The starting design is a 74-residue minibinder that lays its second strand against the loops of a cupin from the Terrabacteria group. Every structure and binding outcome here comes from computation, not measurement.

The target, possibly one domain of the full protein: MTEPAPLSPPPILGADWSPAEPGVTRRLAARGQQLMAMQVRFERGARGARHDHPHEQLTLVLSGTFEFVLGDTRHTLHAGDSLSIPGGVPHEALAVSDGELLDMFTPVREDLVGP

The starting binder: SEDSRLYQSFYAVLQNKETGQRLPAMIKVRKDEDGNTSDKDIARAAFAKVKKRNPDIDLDKMELVMVKPLKPAN

Predicted complex (target, then binder):
């Protein structure tokens, strides 16, 4: 290793939940130099609106059941399931039940958390 | 590619002024003769794409809060 790795950033403790969309709240769970994670809570029937971004995303279902549309393909995901979303691919989500996701991104989503 | 010669790609983000909802979209905007893109065309493309994808969105509540040019694909 040419240089020592920096110390881990401190855990994000007590991060506040904020509204994201109707029936959806989220909070920053972790942010490093290259990676970031958001916790996202959905009430049953709530939608994550269809969008795309250049960031690669992994989504892990922490609880509940979700229907995702990735590009043109529908996926039903349950707790413990995950989905890889390549950069530039449109996607949307529907909470079939109350549920929670962990959304992870690289690079950091500056539109959500700032530089 | 021929698309990148004629079009510039952007990462655009709309935000709902009332709720804070953010809707990112990747868009392409046609270049003028000098290779430039207009801010009006960028905004038009972003609003159109977000509305097309989310027909129930009230665009009167949305504002464009970020635009970042993207490098051409491949």
């Amino acid at each position: 290793m040419t240089e020592p790795a920096p110390l881990s950033p401190p855990p994000i403790l007590g991060a506040d939940w904020s509204p994201a969309e109707p029936g959806v709240t989220r909070r920053l769970a972790a942010r490093g130099q290259q990676l970031m994670a958001m916790q996202v809570r959905f009430e049953r029937g709530a939608r994550g609106a269809r969008h795309d971004h250049p960031h690669e995303q992994l989504t892990l279902v922490l609880s509940g059941t979700f229907e995702f549309v990735l590009g043109d393909t529908r996926h039903t995901l349950h707790a413990g399931d995950s989905l890889s979303i390549p950069g530039g691919v449109p996607h949307e989500a529907l909470a079939v039940s109350d549920g929670e996701l962990l959304d992870m991104f690289t690079p950091v989503r500056e539109d959500l958390v700032g530089p | 590619s021929e698309d990148s010669r004629l079009y510039q790609s952007f990462y655009a983000v709309l935000q709902n002024k009332e709720t804070g909802q953010r809707l990112p979209a990747m868009i392409k905007v046609r270049k003028d003769e000098d290779g430039n893109t207009s801010d009006k065309d960028i905004a038009r493309a972003a609003f159109a794409k977000v509305k097309k994808r989310n027909p129930d969105i009230d665009l009167d509540k949305m504002e464009l809060v970020m635009v970042k040019p993207l490098k051409p694909a491949n």

The binder's Pro24 and Met26 rest on the target's loop from His51 to Pro54. Binder Tyr11 reaches from that loop to target Asp111, binder Gln21 meets target Glu21, and binder Arg53 and Asn54, at the end of the second helix, sit by target Arg50. Each mutant is made from the running best, initially this design, and compared with it.

M26F/L70R changes binder Met26, which nestles against target Asp52, His53, Pro54 and Gly88, and binder Leu70, a loop residue touching the same proline. Does this mutant lose or gain affinity?

Prediction: It loses a great deal. No reliable bound arrangement emerges. The ring may be too bulky, or the new charge unwelcome beside proline, but the two effects can't be separated.

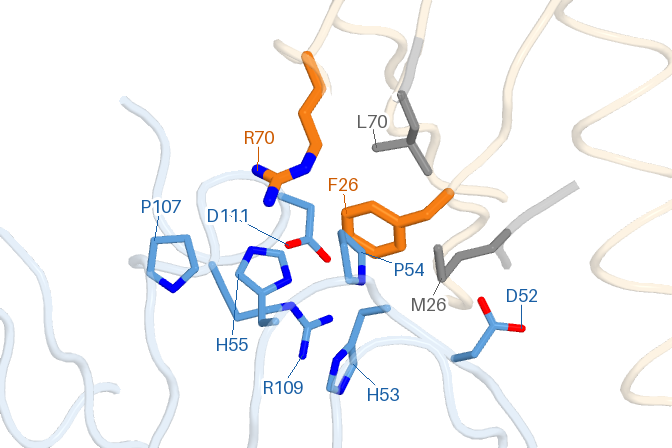
M26F/L70R, with old side chains in gray, new ones in orange, and target residues including Asp52, His53 and Pro54 in blue. In every panel, a dashed line is a polar contact in that particular model; the text follows the consensus of the predictions, so the two can differ.

M26L alters only that methionine, whose backbone also hydrogen-bonds to target Asp52. Does the binder still hold on as well as before?

Prediction: Yes, about as well. Leucine keeps the same partners, though binder Leu70 loses touch with target Pro54. A similarly sized aliphatic side chain seems an adequate substitute, and the running best stays unchanged.

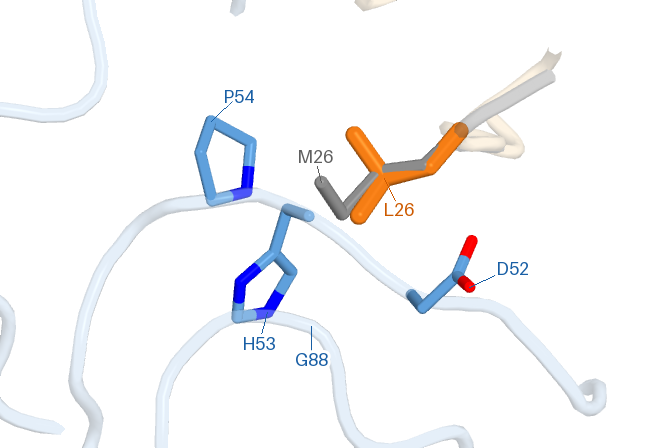
M26L with target Asp52, His53, Pro54 and Gly88.

A25T replaces binder Ala25, a second-strand residue that only grazes target Asp52. Is the swap expected to enhance or reduce affinity?

Prediction: Enhance, and A25T is carried forward. The backbone of binder Thr25 now hydrogen-bonds to that of target Asp52. Threonine favors an extended strand more than alanine does, which may line up the two backbones.

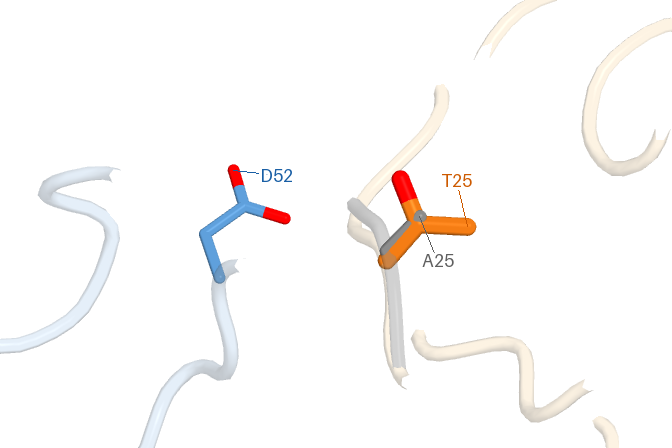
A25T beside target Asp52.

M26W/K49S replaces binder Met26, seated on the target's central loop, and binder Lys49, which just brushes target Asp52 from the second helix. Is affinity lost or gained?

Prediction: Lost, by a wide margin. The binder can't be placed with confidence. Both mutants with an aromatic ring at binder position 26 fare badly, which suggests crowding, although each carries a second swap.

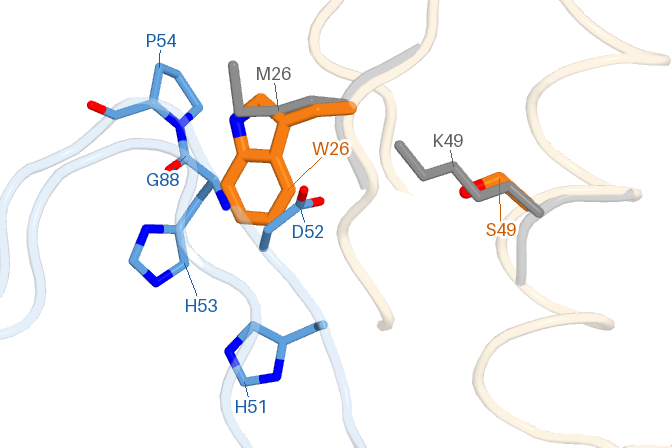
M26W/K49S laid onto the earlier pose, with target His51 to Pro54 and Gly88.

Q21E turns binder Gln21, which touches and hydrogen-bonds to target Glu21 from the second strand, into an acid. Does the mutant keep its grip?

Prediction: No, it holds on less well. The new glutamate touches target Ala20 and Glu21, but the hydrogen bond is gone. Repulsion between the two acids probably outweighs the contacts gained elsewhere: binder Leu23 against target Ala49, and a salt bridge from binder Lys49 to target Asp52.

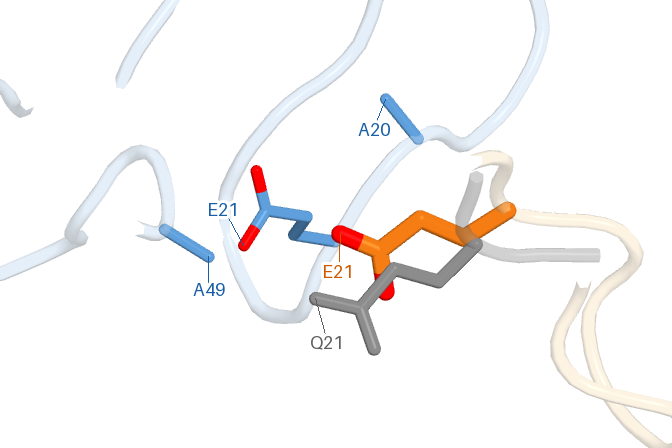
Q21E with target Ala20, Glu21 and Ala49.

R53M removes binder Arg53, which forms a salt bridge with target Asp52, touches target Pro90 and lies near target Arg50. Should we expect higher or lower affinity?

Prediction: Higher, and R53M joins the running best. Methionine lies against target Arg50 and His51, while target Asp52 gains a salt bridge from binder Lys49 and another hydrogen bond from binder Thr25. The likely benefit is that nonpolar packing replaces the close approach of two positive charges.

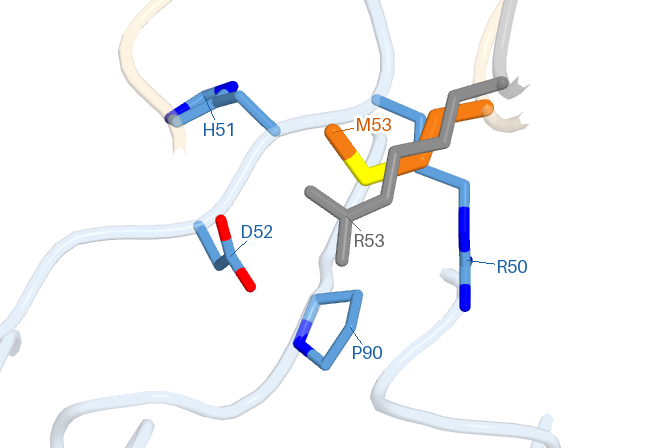
R53M with target Arg50, His51, Asp52 and Pro90.

R22H/T25K changes two residues on the binder's second strand: Arg22, hydrogen-bonded to the backbone of target Asp111, and Thr25, bonded to target Asp52. Does affinity fall or rise?

Prediction: It falls. Histidine keeps the backbone bond, adds another to target Asp111, and touches both it and target Leu112. Lysine keeps the backbone pairing but trades threonine's other bond for one to the backbone of target Arg50. These contacts look reasonable and don't explain the loss.

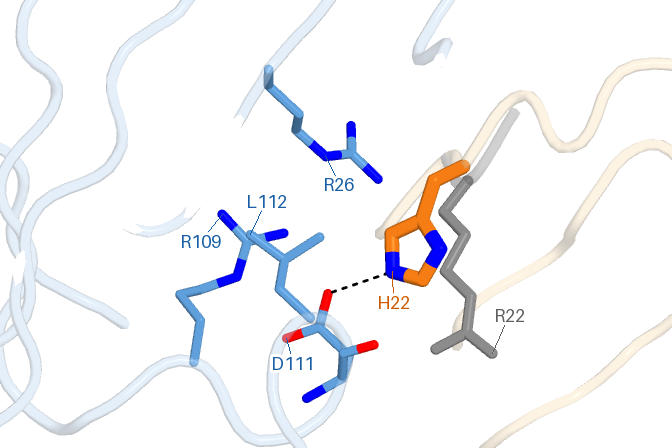
R22H with target Arg26, Arg109, Asp111 and Leu112.

Y11L/M26I pairs another swap of binder Met26 with one on the first strand. There, binder Tyr11 touches target His53, Pro54, His55 and Asp111, and hydrogen-bonds to target Arg109 and Asp111. Does this mutant hold on as well as the running best?

Prediction: Yes, and even better, so both swaps stay. Leucine gives up the hydrogen bonds but still touches target His53, Pro54 and Asp111. Isoleucine keeps methionine's partners except target Gly88, and binder Leu23 gains contact with target Ala49. Compact aliphatic groups may fit this surface better, though neither swap can be credited alone.

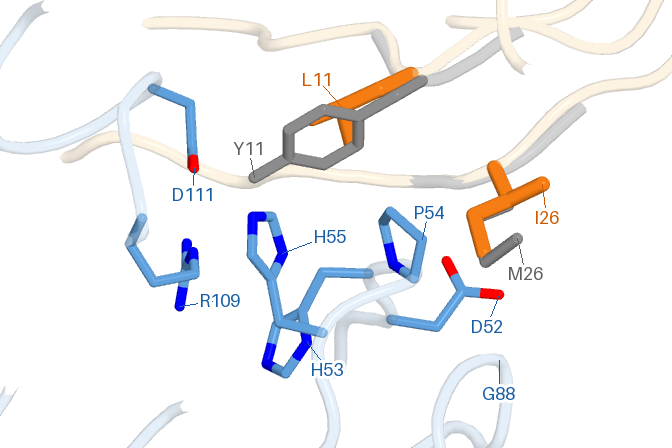
Y11L/M26I with target Asp52 to His55, Gly88, Arg109 and Asp111.

Q21E returns on this updated binder, where Gln21 still hydrogen-bonds to target Glu21. Is it expected to enhance or reduce affinity here?

Prediction: Reduce, and sharply. There is no dependable bound structure. Repulsion between acids again seems likely, but why the penalty is larger this time is unclear.

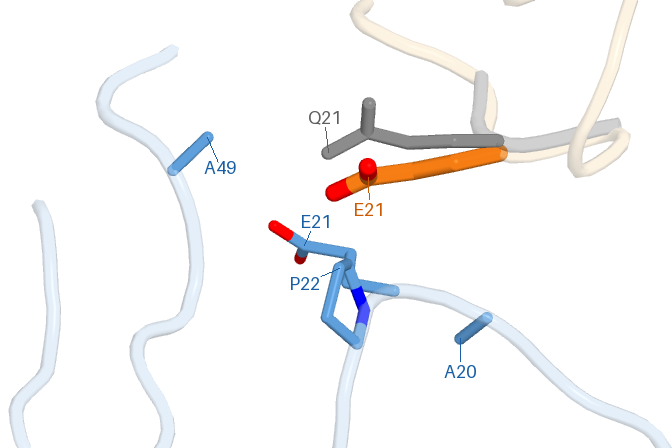
Q21E laid onto the earlier pose, with target Ala20, Glu21, Pro22 and Ala49.

V13M lengthens binder Val13, a first-strand residue that now hardly reaches target Asp111. Does the mutant lose or gain affinity?

Prediction: It loses affinity. Methionine does reach target Asp111, and binder Arg22 gains a bond to the backbone of target Leu112 while coming close to target Arg26. Those neighboring positive charges, or a greasy group covering an acid, may be the cost.

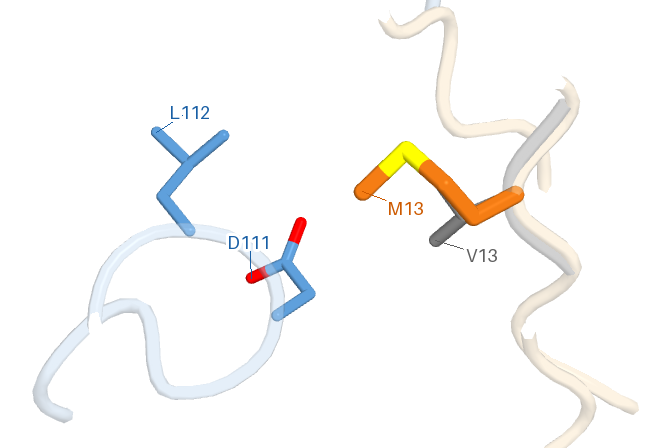
V13M with target Asp111 and Leu112.

E2L/L23I changes binder Glu2, on the first helix with no lasting target contact, and binder Leu23, on the second strand against target Ala49. Is the hold as good as before?

Prediction: Yes, better still, and both swaps are kept. Binder Leu2 makes no steady contact either, and binder Ile23 still touches target Ala49, so the contacts don't reveal the cause. Isoleucine's preference for strands may help, but neither swap is tested alone.

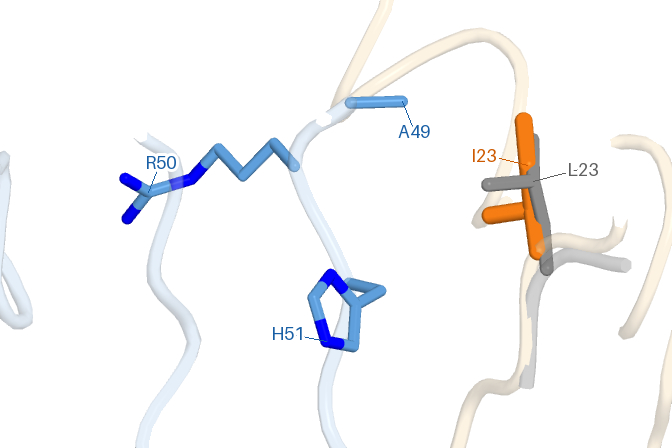
L23I with target Ala49, Arg50 and His51.

I23D puts an acid where binder Ile23 meets target Ala49. Should that strengthen or weaken binding?

Prediction: Weaken it greatly. Aspartate scarcely reaches the alanine, binder Pro24 and Thr25 lose their backbone bonds to target Asp52, and binder Asn54 no longer rests against target Arg50. A short, charged residue poorly suited to strands probably unsettles the whole segment.

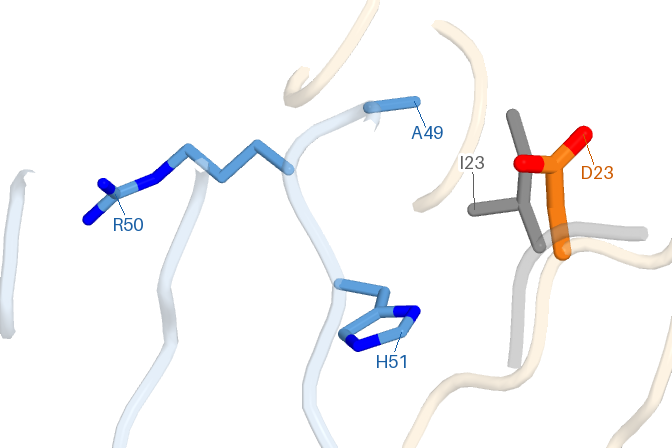
I23D with target Ala49, Arg50 and His51.

K49Q neutralizes binder Lys49, now in a salt bridge with target Asp52. Does affinity go down or up?

Prediction: Far down. Glutamine finds no steady partner, the binder shifts on the target, and the packing of binder Asn54 against target Arg50 is lost. The charge pair appears to help fix the binder's position.

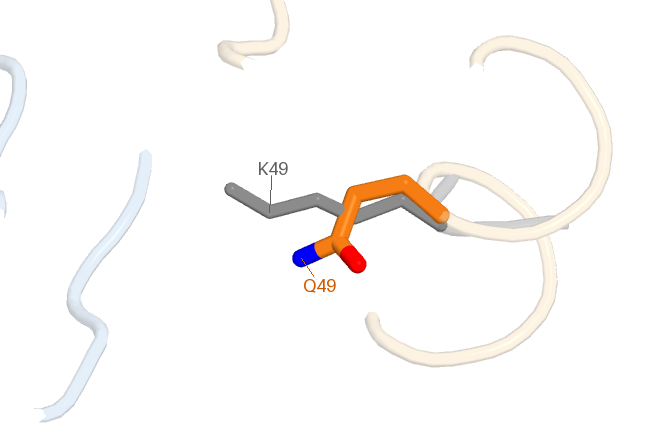
K49Q with the old binder laid onto the new pose and no target residue close enough to draw.

N54M replaces binder Asn54, a loop residue that leans on target Arg50 and hydrogen-bonds to its backbone. Does this mutant hold on just as well?

Prediction: No, far less well. No convincing complex forms. Methionine's side chain can't donate a hydrogen bond, so the loss of that polar anchor is a plausible cause.

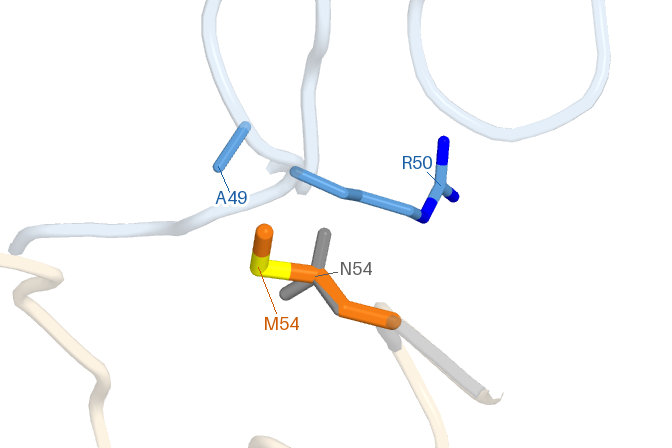
N54M laid onto the earlier pose, with target Ala49 and Arg50.

N54Q/K68L lengthens that same asparagine by one carbon and replaces binder Lys68, which forms a salt bridge from the third strand to target Glu110. Is the pair expected to enhance or reduce affinity?

Prediction: Reduce it severely. The binder's placement becomes uncertain. Glutamine may be too long for the backbone bond, the missing salt bridge may matter, or both.

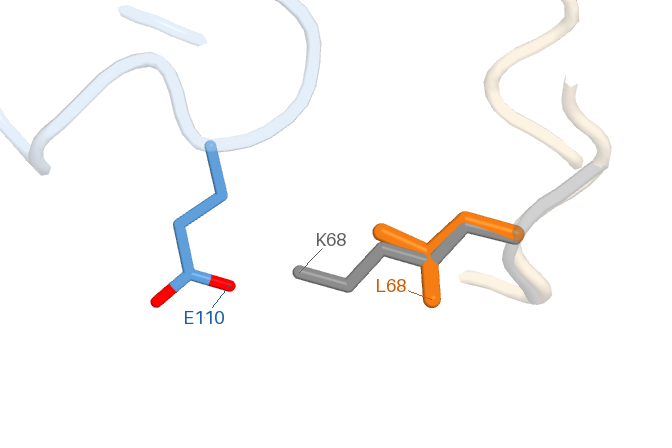
K68L laid onto the earlier pose, with target Glu110.

T25S trims a methyl group from binder Thr25, which holds target Asp52 through backbone pairing and a further hydrogen bond. Is affinity lost or gained?

Prediction: Neither, to speak of, and threonine stays. Serine keeps the backbone pairing and drops the other bond, suggesting that the pairing is the more important part.

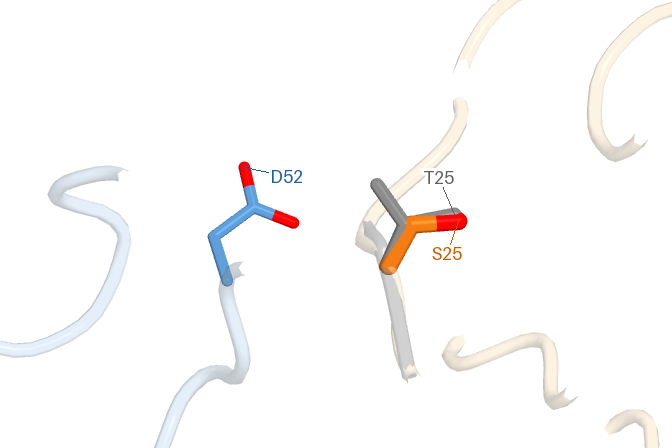
T25S beside target Asp52.

I23A shrinks binder Ile23, the neighbor of target Ala49, to a methyl side chain. Does the binder keep its hold?

Prediction: No, it holds on much less well, with no trustworthy bound arrangement. Alanine adds no charge, so lost bulk or a weaker strand preference seems enough to do the damage.

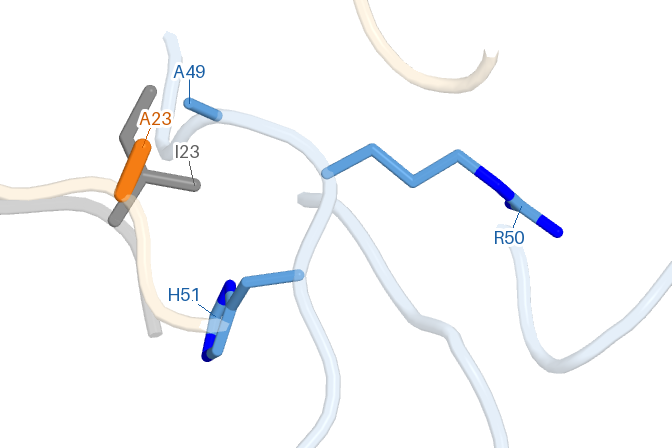
I23A laid onto the earlier pose, with target Ala49, Arg50 and His51.

I23M offers target Ala49 a flexible, unbranched side chain in place of binder Ile23. Should we expect stronger or weaker binding?

Prediction: Weaker. Methionine still touches the alanine, but the binder loses its Pro24 backbone bond to target Asp52, its Asn54 packing against target Arg50 and its Lys68 salt bridge to target Glu110. The penalty is milder than with alanine or aspartate, suggesting that nonpolar bulk helps and isoleucine's branched shape helps further.

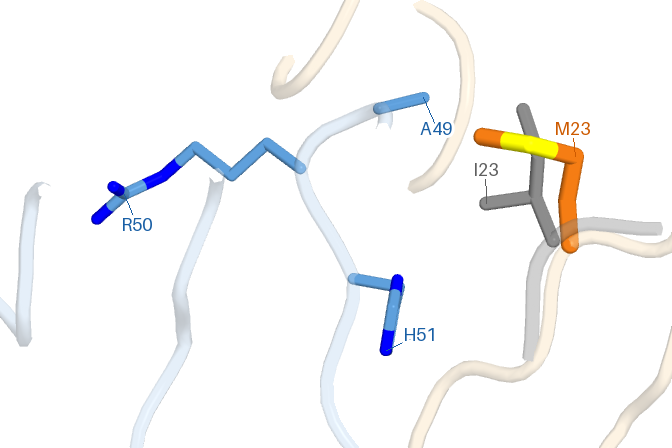
I23M with target Ala49, Arg50 and His51.

The best design overall carries E2L/Y11L/L23I/A25T/M26I/R53M. It is predicted to bind far better than the start, with a confidently modelled interface.

Its sequence: SLDSRLYQSFLAVLQNKETGQRIPTIIKVRKDEDGNTSDKDIARAAFAKVKKMNPDIDLDKMELVMVKPLKPAN

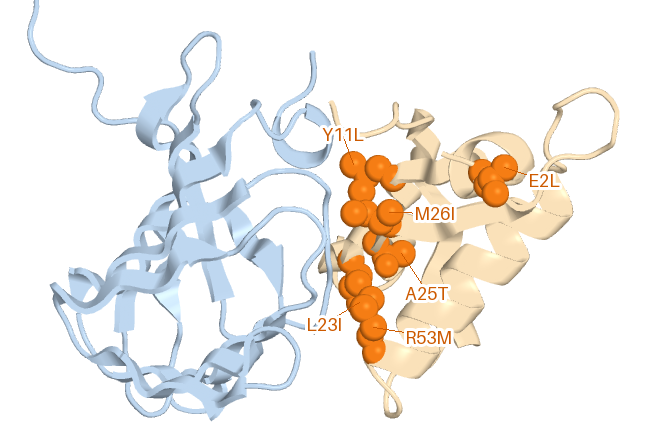
The whole final complex, with the target in pale blue, the binder in pale orange and side chains that differ from the start as orange spheres.

For this target, the predictions favor a binder strand whose backbone, at positions 24 to 26, hydrogen-bonds to target Asp52. Along that strand they prefer isoleucine at 23 against target Ala49, threonine or serine at 25, and an aliphatic residue at 26 over target His53 and Pro54. Isoleucine there does well together with leucine at binder position 11.

Around the strand, they favor a positive Lys49 on the binder for target Asp52, and a nonpolar Met53 and hydrogen-bonding Asn54 on the binder for target Arg50. The binder's neutral Gln21 suits target Glu21. Its Lys68 pairs with target Glu110, though that contribution is never isolated.

The predictions argue against like charges facing target Glu21 or Arg50, a small or acidic residue at binder position 23, methionine at 13, and removing the binder's charge at 49 or amide at 54. Aromatic rings at binder position 26 also look risky, although they appear only alongside other swaps.